The binder covers a patch of strands and loops on an SH3 domain-containing protein from Actinomycetes, where aromatic side chains and prolines lie beside several acidic residues. It is an 82-residue minibinder that meets this surface mainly through three strands. All structures and outcomes described here are computed, and none comes from a binding experiment.

Target sequence: MQQRDARDSLQIRTGERLKLADGSTVVVKDNPMDGVWLFCEYLNSPDSSLIGTEQPVYGTDVVDFVSEDTK

Starting binder sequence: HRRIKRYRVESYRIYRRKSSIWLLIPARKEDGTTIEGFAIRVSADDIRLENGNLYVRTIDDKGNLVTFYKDKNGNYILEIEQ

The predicted pose of the binder on its target:
């Protein structure tokens, strides 16, 4: 029953975990519902300076949903 | 010397998130081609009105000077000086 497209930001809700094109894993903290932007906290990233920060994420950078077990 | 890139912007949003203010631009146009948008954290001091129109001037996290304004033709312009 996996009917949601992670690249459609209107289908993404606060608390969901996402994988980004740069290899980062984030959790959605706020969705402005503009179809374009998400505010996400970085849980892991190739750029360690992002980890623990909240950043705007452009919706087309999202590649998939991930599990809540991501460290 | 630095290079200034200009993009036409058809819509924008000032979005407050916790204690931060964001200029959210869903898409930019370069010479008629649409490219991905732009989002930048701004302070209230970076935001003003010029002739009744939004004006923003700030430094991004990479050190680029960012200016967002309405030009004489009524178009919003995003300038990034790198």
């Amino acid at each position: 029953m996996q009917q949601r497209d992670a690249r459609d930001s209107l289908q993404i809700r606060t608390g969901e975990r996402l994988k980004l094109a740069d290899g980062s894993t984030v959790v959605v903290k706020d969705n402005p519902m503009d179809g374009v932007w998400l505010f996400c906290e970085y849980l892991n990233s190739p750029d360690s300076s992002l980890i623990g920060t909240e950043q705007p994420v452009y919706g087309t950078d999202v590649v998939d949903f991930v599990s809540e077990d991501t460290k | 010397h630095r290079r200034i890139k200009r993009y036409r912007v058809e819509s924008y949003r000032i979005y407050r998130r916790k204690s931060s203010i964001w200029l959210l631009i869903p898409a930019r146009k370069e010479d008629g081609t649409t490219i991905e948008g732009f989002a930048i954290r701004v302070s209230a001091d970076d935001i003003r009105l010029e002739n009744g129109n939004l004006y923003v001037r700030t430094i991004d996290d990479k050190g680029n000077l960012v200016t967002f304004y309405k030009d004489k033709n009524g178009n919003y312009i995003l300038e990034i000086e790198q």

In the starting model, the binder's first strand presents Arg13, Tyr15 and Arg17 to the target's Asp30, Pro32, Phe39 and Glu54. Its second and third strands lie against the target's Val36, Trp37, Phe39, Pro56 and Tyr58, with backbone hydrogen bonds to Trp37 and Tyr58. Each candidate is made from, and compared with, the best design so far, called the reference. Changes always refer to binder positions.

With Y15R, the binder is predicted to rank far below the reference, here the starting design. Tyr15, on the binder's first strand, hydrogen-bonds to the target's Asp30 and rests against Asp30, Pro32 and Phe39. Arginine could in principle pair with the aspartate, but it replaces a rigid ring with a flexible chain. The candidate yields no reliable bound structure, so the cause cannot be traced to particular contacts. The starting design remains the reference.

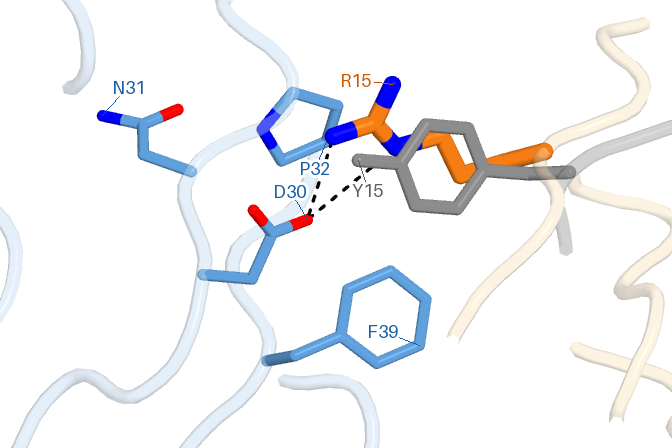
Y15R near the target's Asp30, Asn31, Pro32 and Phe39, with the old side chain in gray, the new one in orange and target residues in blue. Here and below, any dashes link polar atoms that lie close in one sampled model; the text follows the consensus of the predictions, so the two can differ.

In a word, the prediction for L24F is worse, and by a wide margin. Leu24, on the binder's second strand, sits against the target's Trp37. Phenylalanine is also hydrophobic, but it is larger and flat, and may not fit the space that leucine occupies. This is only an inference, because the candidate cannot be placed on the target with confidence. Leu24 is retained.

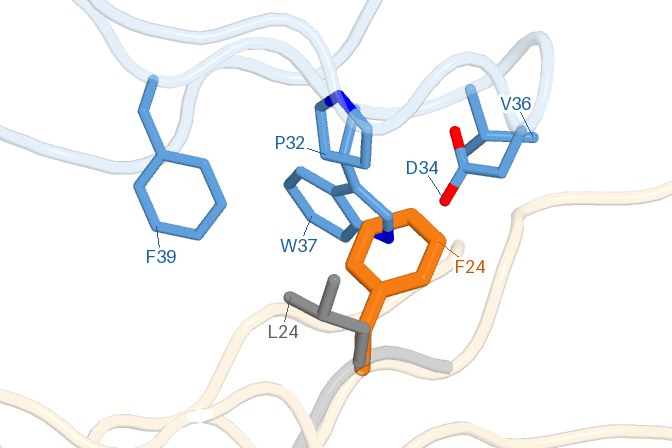
L24F, laid onto the earlier design's pose, with the target's Pro32, Asp34, Val36, Trp37 and Phe39.

The P26S candidate looks, by computation, like a far better binder than the reference. Pro26, on the binder's second strand, touches the target's Val36 and makes a backbone hydrogen bond to Tyr58. Ser26 gives up the Val36 contact and hydrogen-bonds to Tyr58 in its own right. Elsewhere, the binder's Arg13 trades a hydrogen bond to the backbone of target Pro32 for a salt bridge with Asp34. The binder's Tyr15 no longer leans on target Asp30, and its Ile25 loses the backbone hydrogen bond to target Trp37.

Serine offers a small hydroxyl group and lifts the constraint that proline places on a strand, which may let the binder settle more comfortably against the target. With several contacts shifting together, the gain cannot be assigned to any single bond. P26S is carried forward, and this candidate becomes the reference.

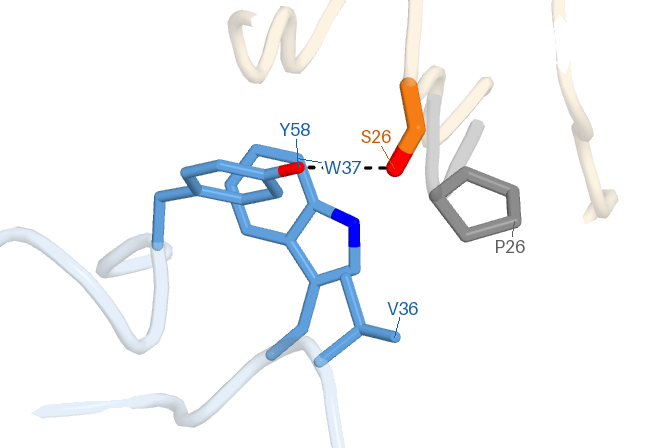
P26S beside the target's Val36, Trp37 and Tyr58.

As for L24M, the binder is predicted to hold the target much more loosely. In the current reference, the binder's Leu24 lies against the target's Trp37 and Phe39, and Met24 reaches the same rings, so the contacts alone do not explain the drop. Taken with L24F, the result suggests that shape matters here as well as hydrophobicity, with compact, branched leucine fitting better than either a ring or a flexible chain. Leucine stays.

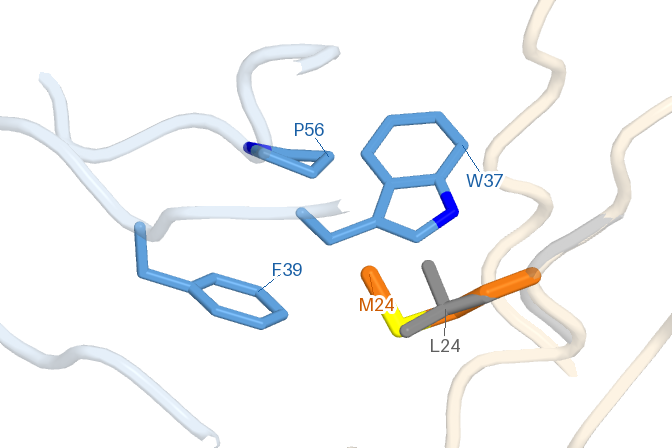
L24M with the target's Trp37, Phe39 and Pro56.

The I25V candidate is expected to associate with the target about as readily as the reference. Ile25 follows Leu24 on the binder's second strand but only grazes the target's Trp37, and valine does the same. Neighbouring side chains on a strand point in opposite directions, which may be why shortening this one matters so little. The change is not kept.

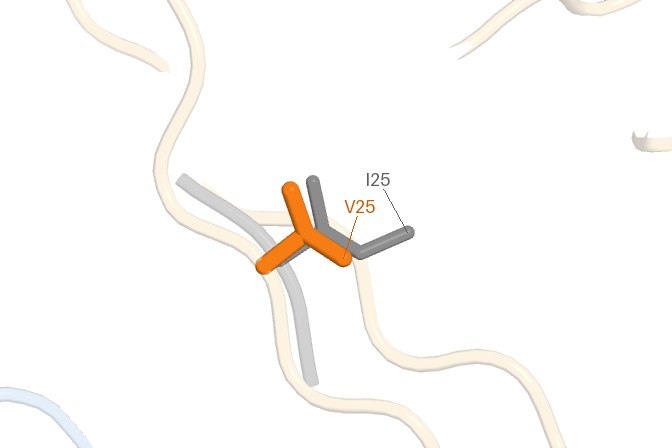
I25V, with no target residue close enough to be drawn.

Owing to Y15F, the modelled complex weakens. Phenylalanine preserves the contacts that the binder's Tyr15 makes with the target's Pro32 and Phe39, but it lacks the hydroxyl group, and the hydrogen bond to target Asp30 disappears. Because the side chains differ only in that group, the comparison suggests that a polar link to Asp30 contributes something the ring alone cannot supply. Tyr15 is retained.

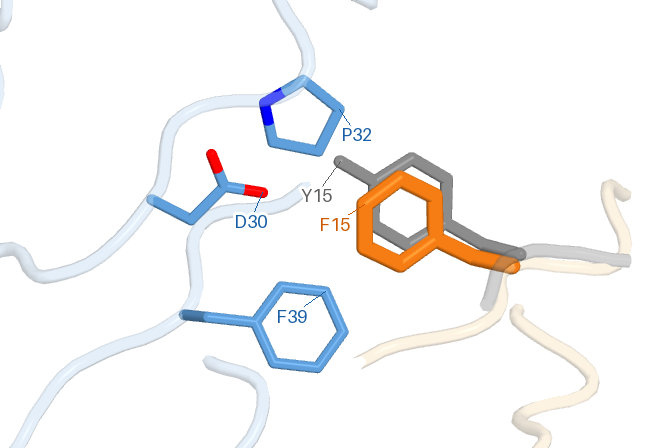
Y15F with the target's Asp30, Pro32 and Phe39.

With A39M, the binder likely ranks far below the reference in predicted binding. Ala39, on the binder's third strand, sets its methyl group against the target's Trp37 and Pro56. The methionine candidate has no dependable bound model, so its contacts are unknown. A plausible reading is that the strand passes so close to the target here that a long side chain has nowhere to go. Alanine stays.

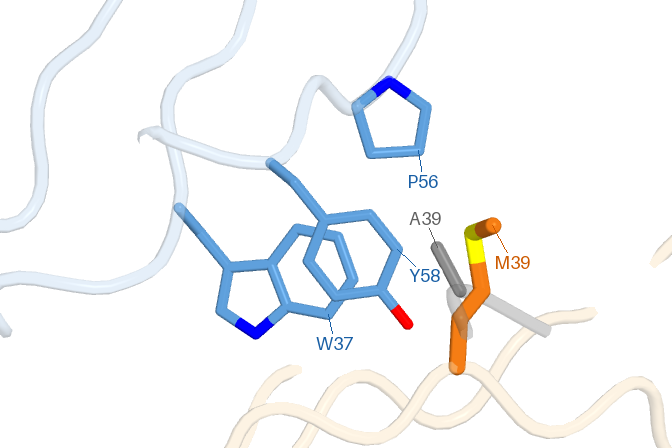
A39M near the target's Trp37, Pro56 and Tyr58.

The computed outcome of G37K is, in short, much worse. Gly37, also on the binder's third strand, makes only slight contact with the target's Trp37 and Tyr58, whereas lysine presses against both and against Val36. The binder's Tyr15 regains its packing against target Asp30, but other interactions are lost: the salt bridge from binder Arg13 to target Asp34, the contact of binder Leu24 with target Phe39, and the hydrogen bond from binder Ser26 to target Tyr58.

The added side chain appears to displace the binder, so that new local contacts come at the expense of the wider interface. Glycine may suit this position because it takes up so little room, and it is retained.

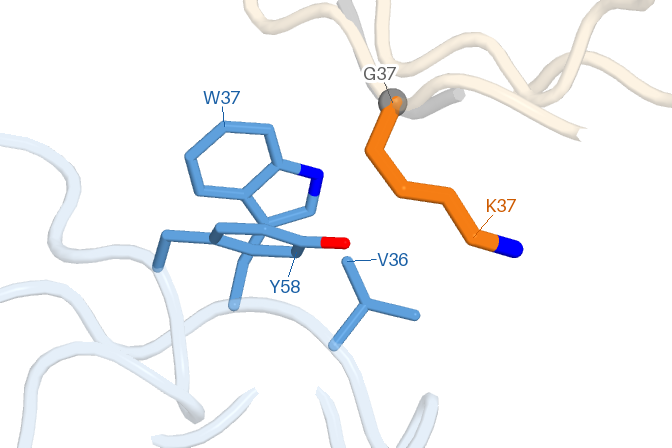
G37K with the target's Val36, Trp37 and Tyr58, the old binder being laid onto the new pose.

The E36D candidate looks like neither a better nor a worse binder than the reference in the predictions. Glu36, on the binder's third strand, just brushes the target's Tyr58, as does aspartate. The change shortens the side chain while preserving its charge, and length seems unimportant for so marginal a contact. The reference is unchanged.

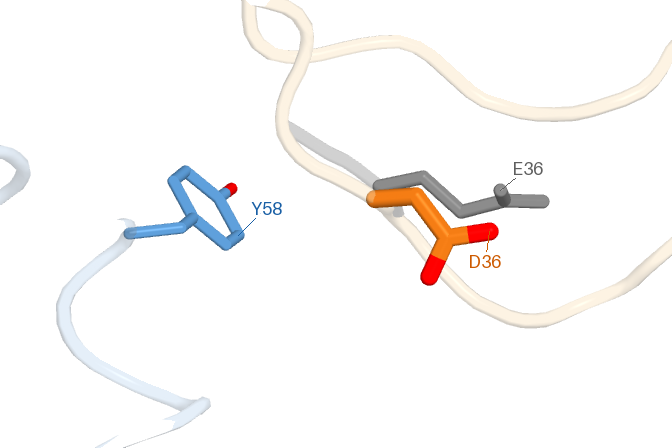
E36D beside the target's Tyr58.

As for I25M, the binder is predicted to hold the target much as the reference does. Methionine keeps the faint contact of the binder's Ile25 with target Trp37 and adds an equally faint one with Tyr58. A smaller and a longer hydrophobic residue are thus both tolerated here, in contrast to the changes at neighbouring position 24, presumably because this side chain contributes little to the interface. Ile25 stays.

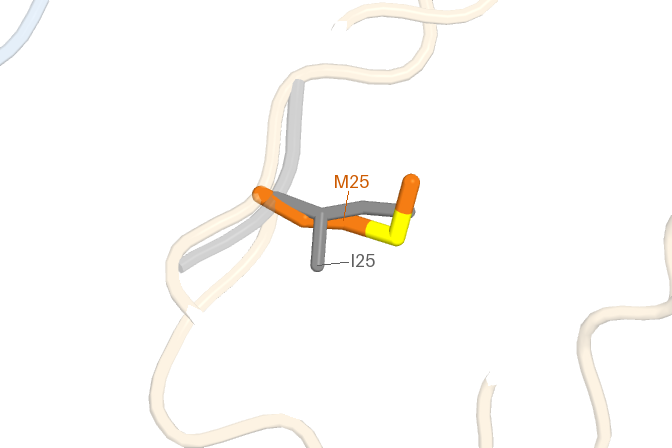
I25M, with no target residue near enough to appear.

The K18M candidate associates with the target, in the calculations, about as readily as the reference. Lys18, in the loop after the binder's first strand, forms a salt bridge with the target's Glu54, while methionine makes no persistent contact with the target. The bridge therefore seems dispensable, perhaps because an exposed ion pair competes with water, or because the binder's Arg17 also pairs with this glutamate. The change is not adopted.

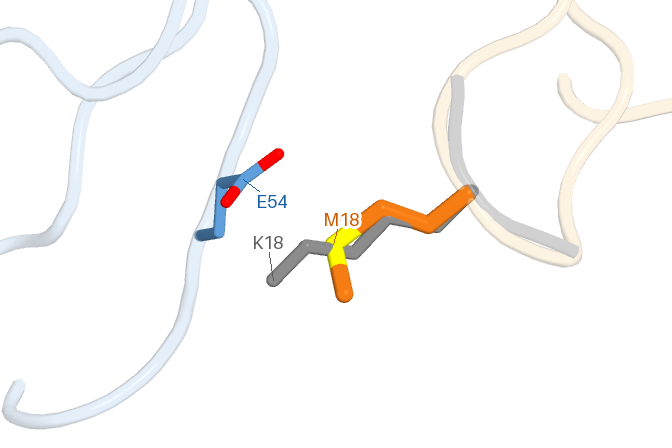
K18M near the target's Glu54.

After R13Y, the predicted strength of the complex stays about as it was. Arg13, on the binder's first strand, lies against Asp34 in a loop of the target and forms a salt bridge with it. Tyrosine also lies against Asp34 and replaces the bridge with a hydrogen bond. A positive charge is apparently not required here, although the neutral substitute brings no clear gain. The reference keeps Arg13.

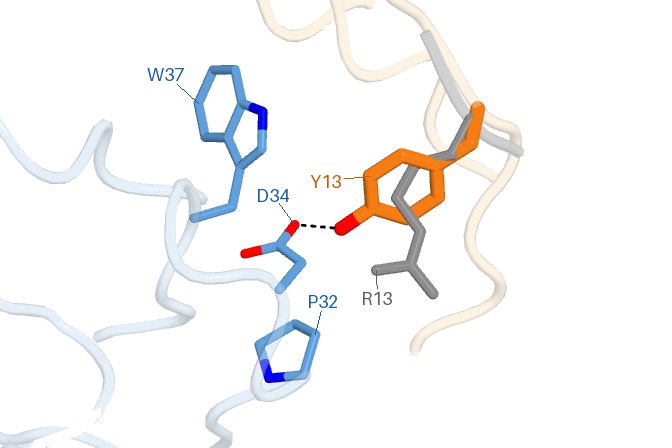
R13Y with the target's Pro32, Asp34 and Trp37.

With R13L, the binder is predicted to rank above the reference. Leucine keeps the close contact with the target's Asp34 but loses the salt bridge and forms no hydrogen bond in its place, so the contacts do not account for the improvement. One possibility is that a compact, nonpolar side chain fits beside this loop at less cost than arginine or tyrosine, which are larger and have polar groups that must shed water. R13L is carried forward, and the reference now holds both Leu13 and Ser26.

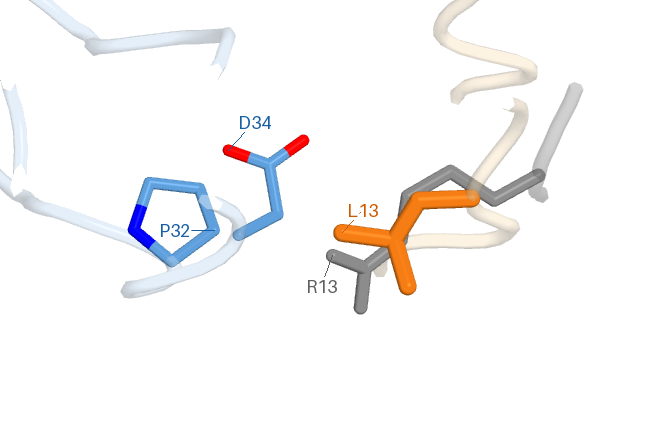
R13L with the target's Pro32 and Asp34.

In a word, the prediction for F38H is neutral. Phe38 lies between Gly37 and Ala39 on the binder's third strand and makes only glancing contact with the target's Trp37. Histidine, a smaller and more polar ring, does likewise. As at position 25, the side chain seems too little engaged with the target for this difference to matter. Phe38 is retained.

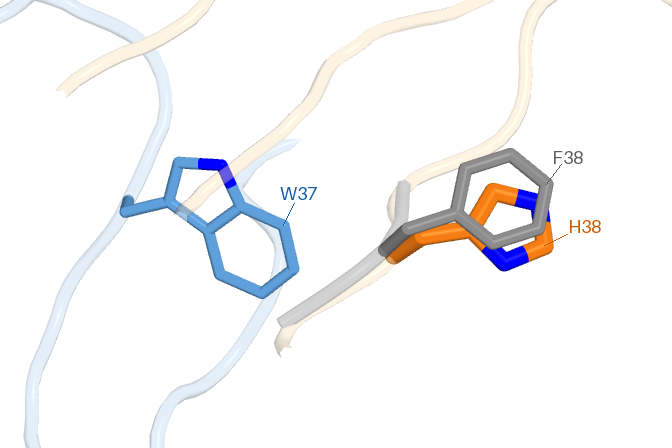
F38H beside the target's Trp37.

The Y15R candidate, made this time from the current reference, looks like neither a better nor a worse binder by computation. The binder's Tyr15 hydrogen-bonds to the target's Asp30 and rests against Asp30, Pro32 and Phe39. Arg15 forms a salt bridge with Asp30 while still lying against Pro32 and Phe39, and the binder's Leu24 gains a contact with target Pro56.

Arginine thus supplies the polar link that phenylalanine lacks, which may explain why it is tolerated. Yet the same change fares far worse in the starting design, so its effect appears to depend on the surrounding sequence. The backgrounds differ by both P26S and R13L, and the comparison does not show which is responsible. Tyr15 stays.

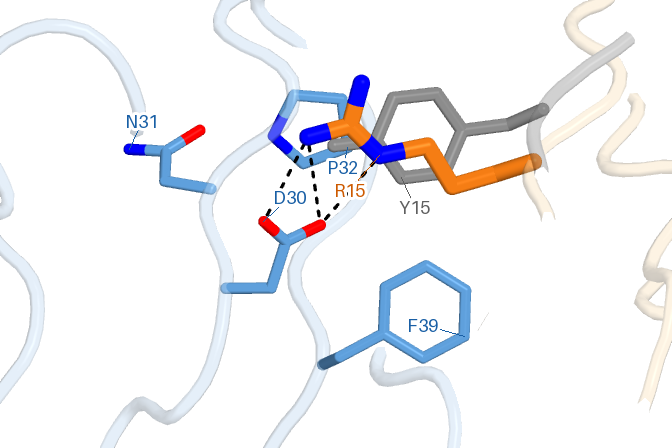
Y15R with the target's Asp30, Asn31, Pro32 and Phe39.

As for S43K, the modelled binder holds the target about as tightly as the reference. Ser43 sits in a binder loop and has no lasting contact with the target, and lysine makes none either. An extra positive charge seems to offer nothing at this distance from the target's acidic residues. The change is not kept.

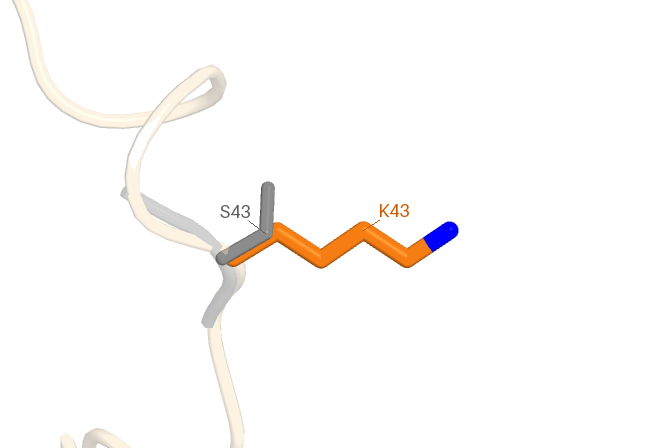
S43K, with no target residue close enough to be shown.

The E36D candidate, now in the background containing Leu13, is again expected to associate as readily as the reference. Both glutamate and aspartate at this binder position make only slight contact with the target's Tyr58. The agreement between backgrounds supports the view that side-chain length matters little here, although neither candidate tests the charge itself. Glu36 is retained.

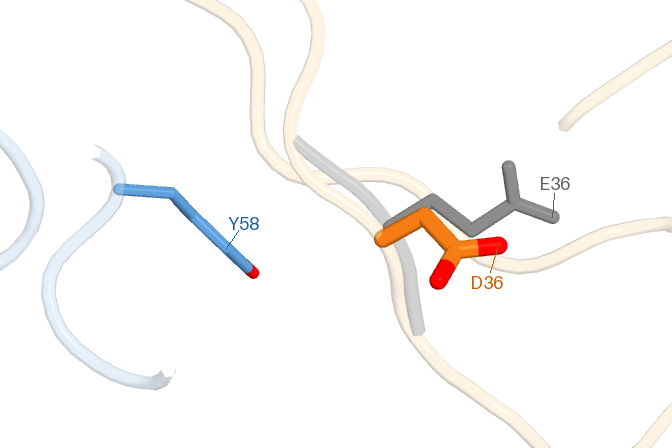
E36D near the target's Tyr58.

The best design overall carries P26S and R13L. It is predicted to bind far better than the starting design, and its interface is modelled with confidence.

Final binder sequence: HRRIKRYRVESYLIYRRKSSIWLLISARKEDGTTIEGFAIRVSADDIRLENGNLYVRTIDDKGNLVTFYKDKNGNYILEIEQ

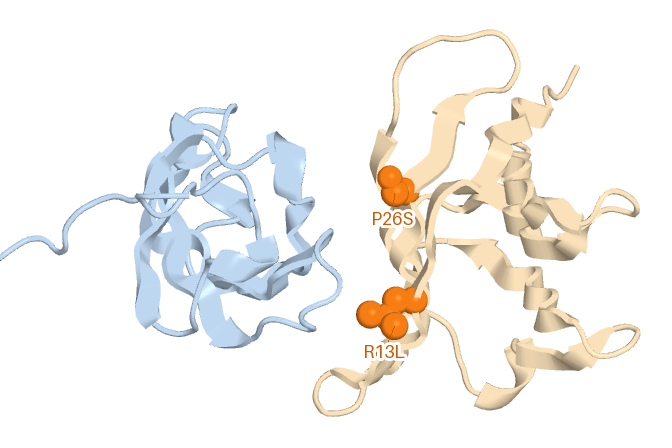
The whole final complex, with the target in pale blue, the binder in pale orange and the side chains that differ from the start as orange spheres.

For this target, the predictions favor a close fit against Trp37, Phe39 and Pro56, with polar links to Asp30 and Tyr58. On the binder, the hydrophobic contact comes from Trp22, which is not varied here, together with leucine at 24 and alanine at 39. Position 26 favors serine over proline, with a hydrogen bond to target Tyr58. Position 15 favors a side chain that both covers the target's Pro32 and Phe39 and bonds to Asp30, with tyrosine the safer choice and arginine tolerated only in the improved background. Position 13 favors leucine against target Asp34 over arginine or tyrosine. The binder's Arg17, also not varied, touches the target's Asp30 and Phe39 and pairs with Glu54.

The predictions disfavor long side chains at binder positions 37 and 39, phenylalanine or methionine at 24, and loss of the polar group at 15. The changes tried at 18, 25, 36, 38 and 43 make little difference. Although the target's surface is acidic, the salt bridges from binder positions 13 and 18 appear expendable, and well-fitted side chains seem to count for more than added positive charge.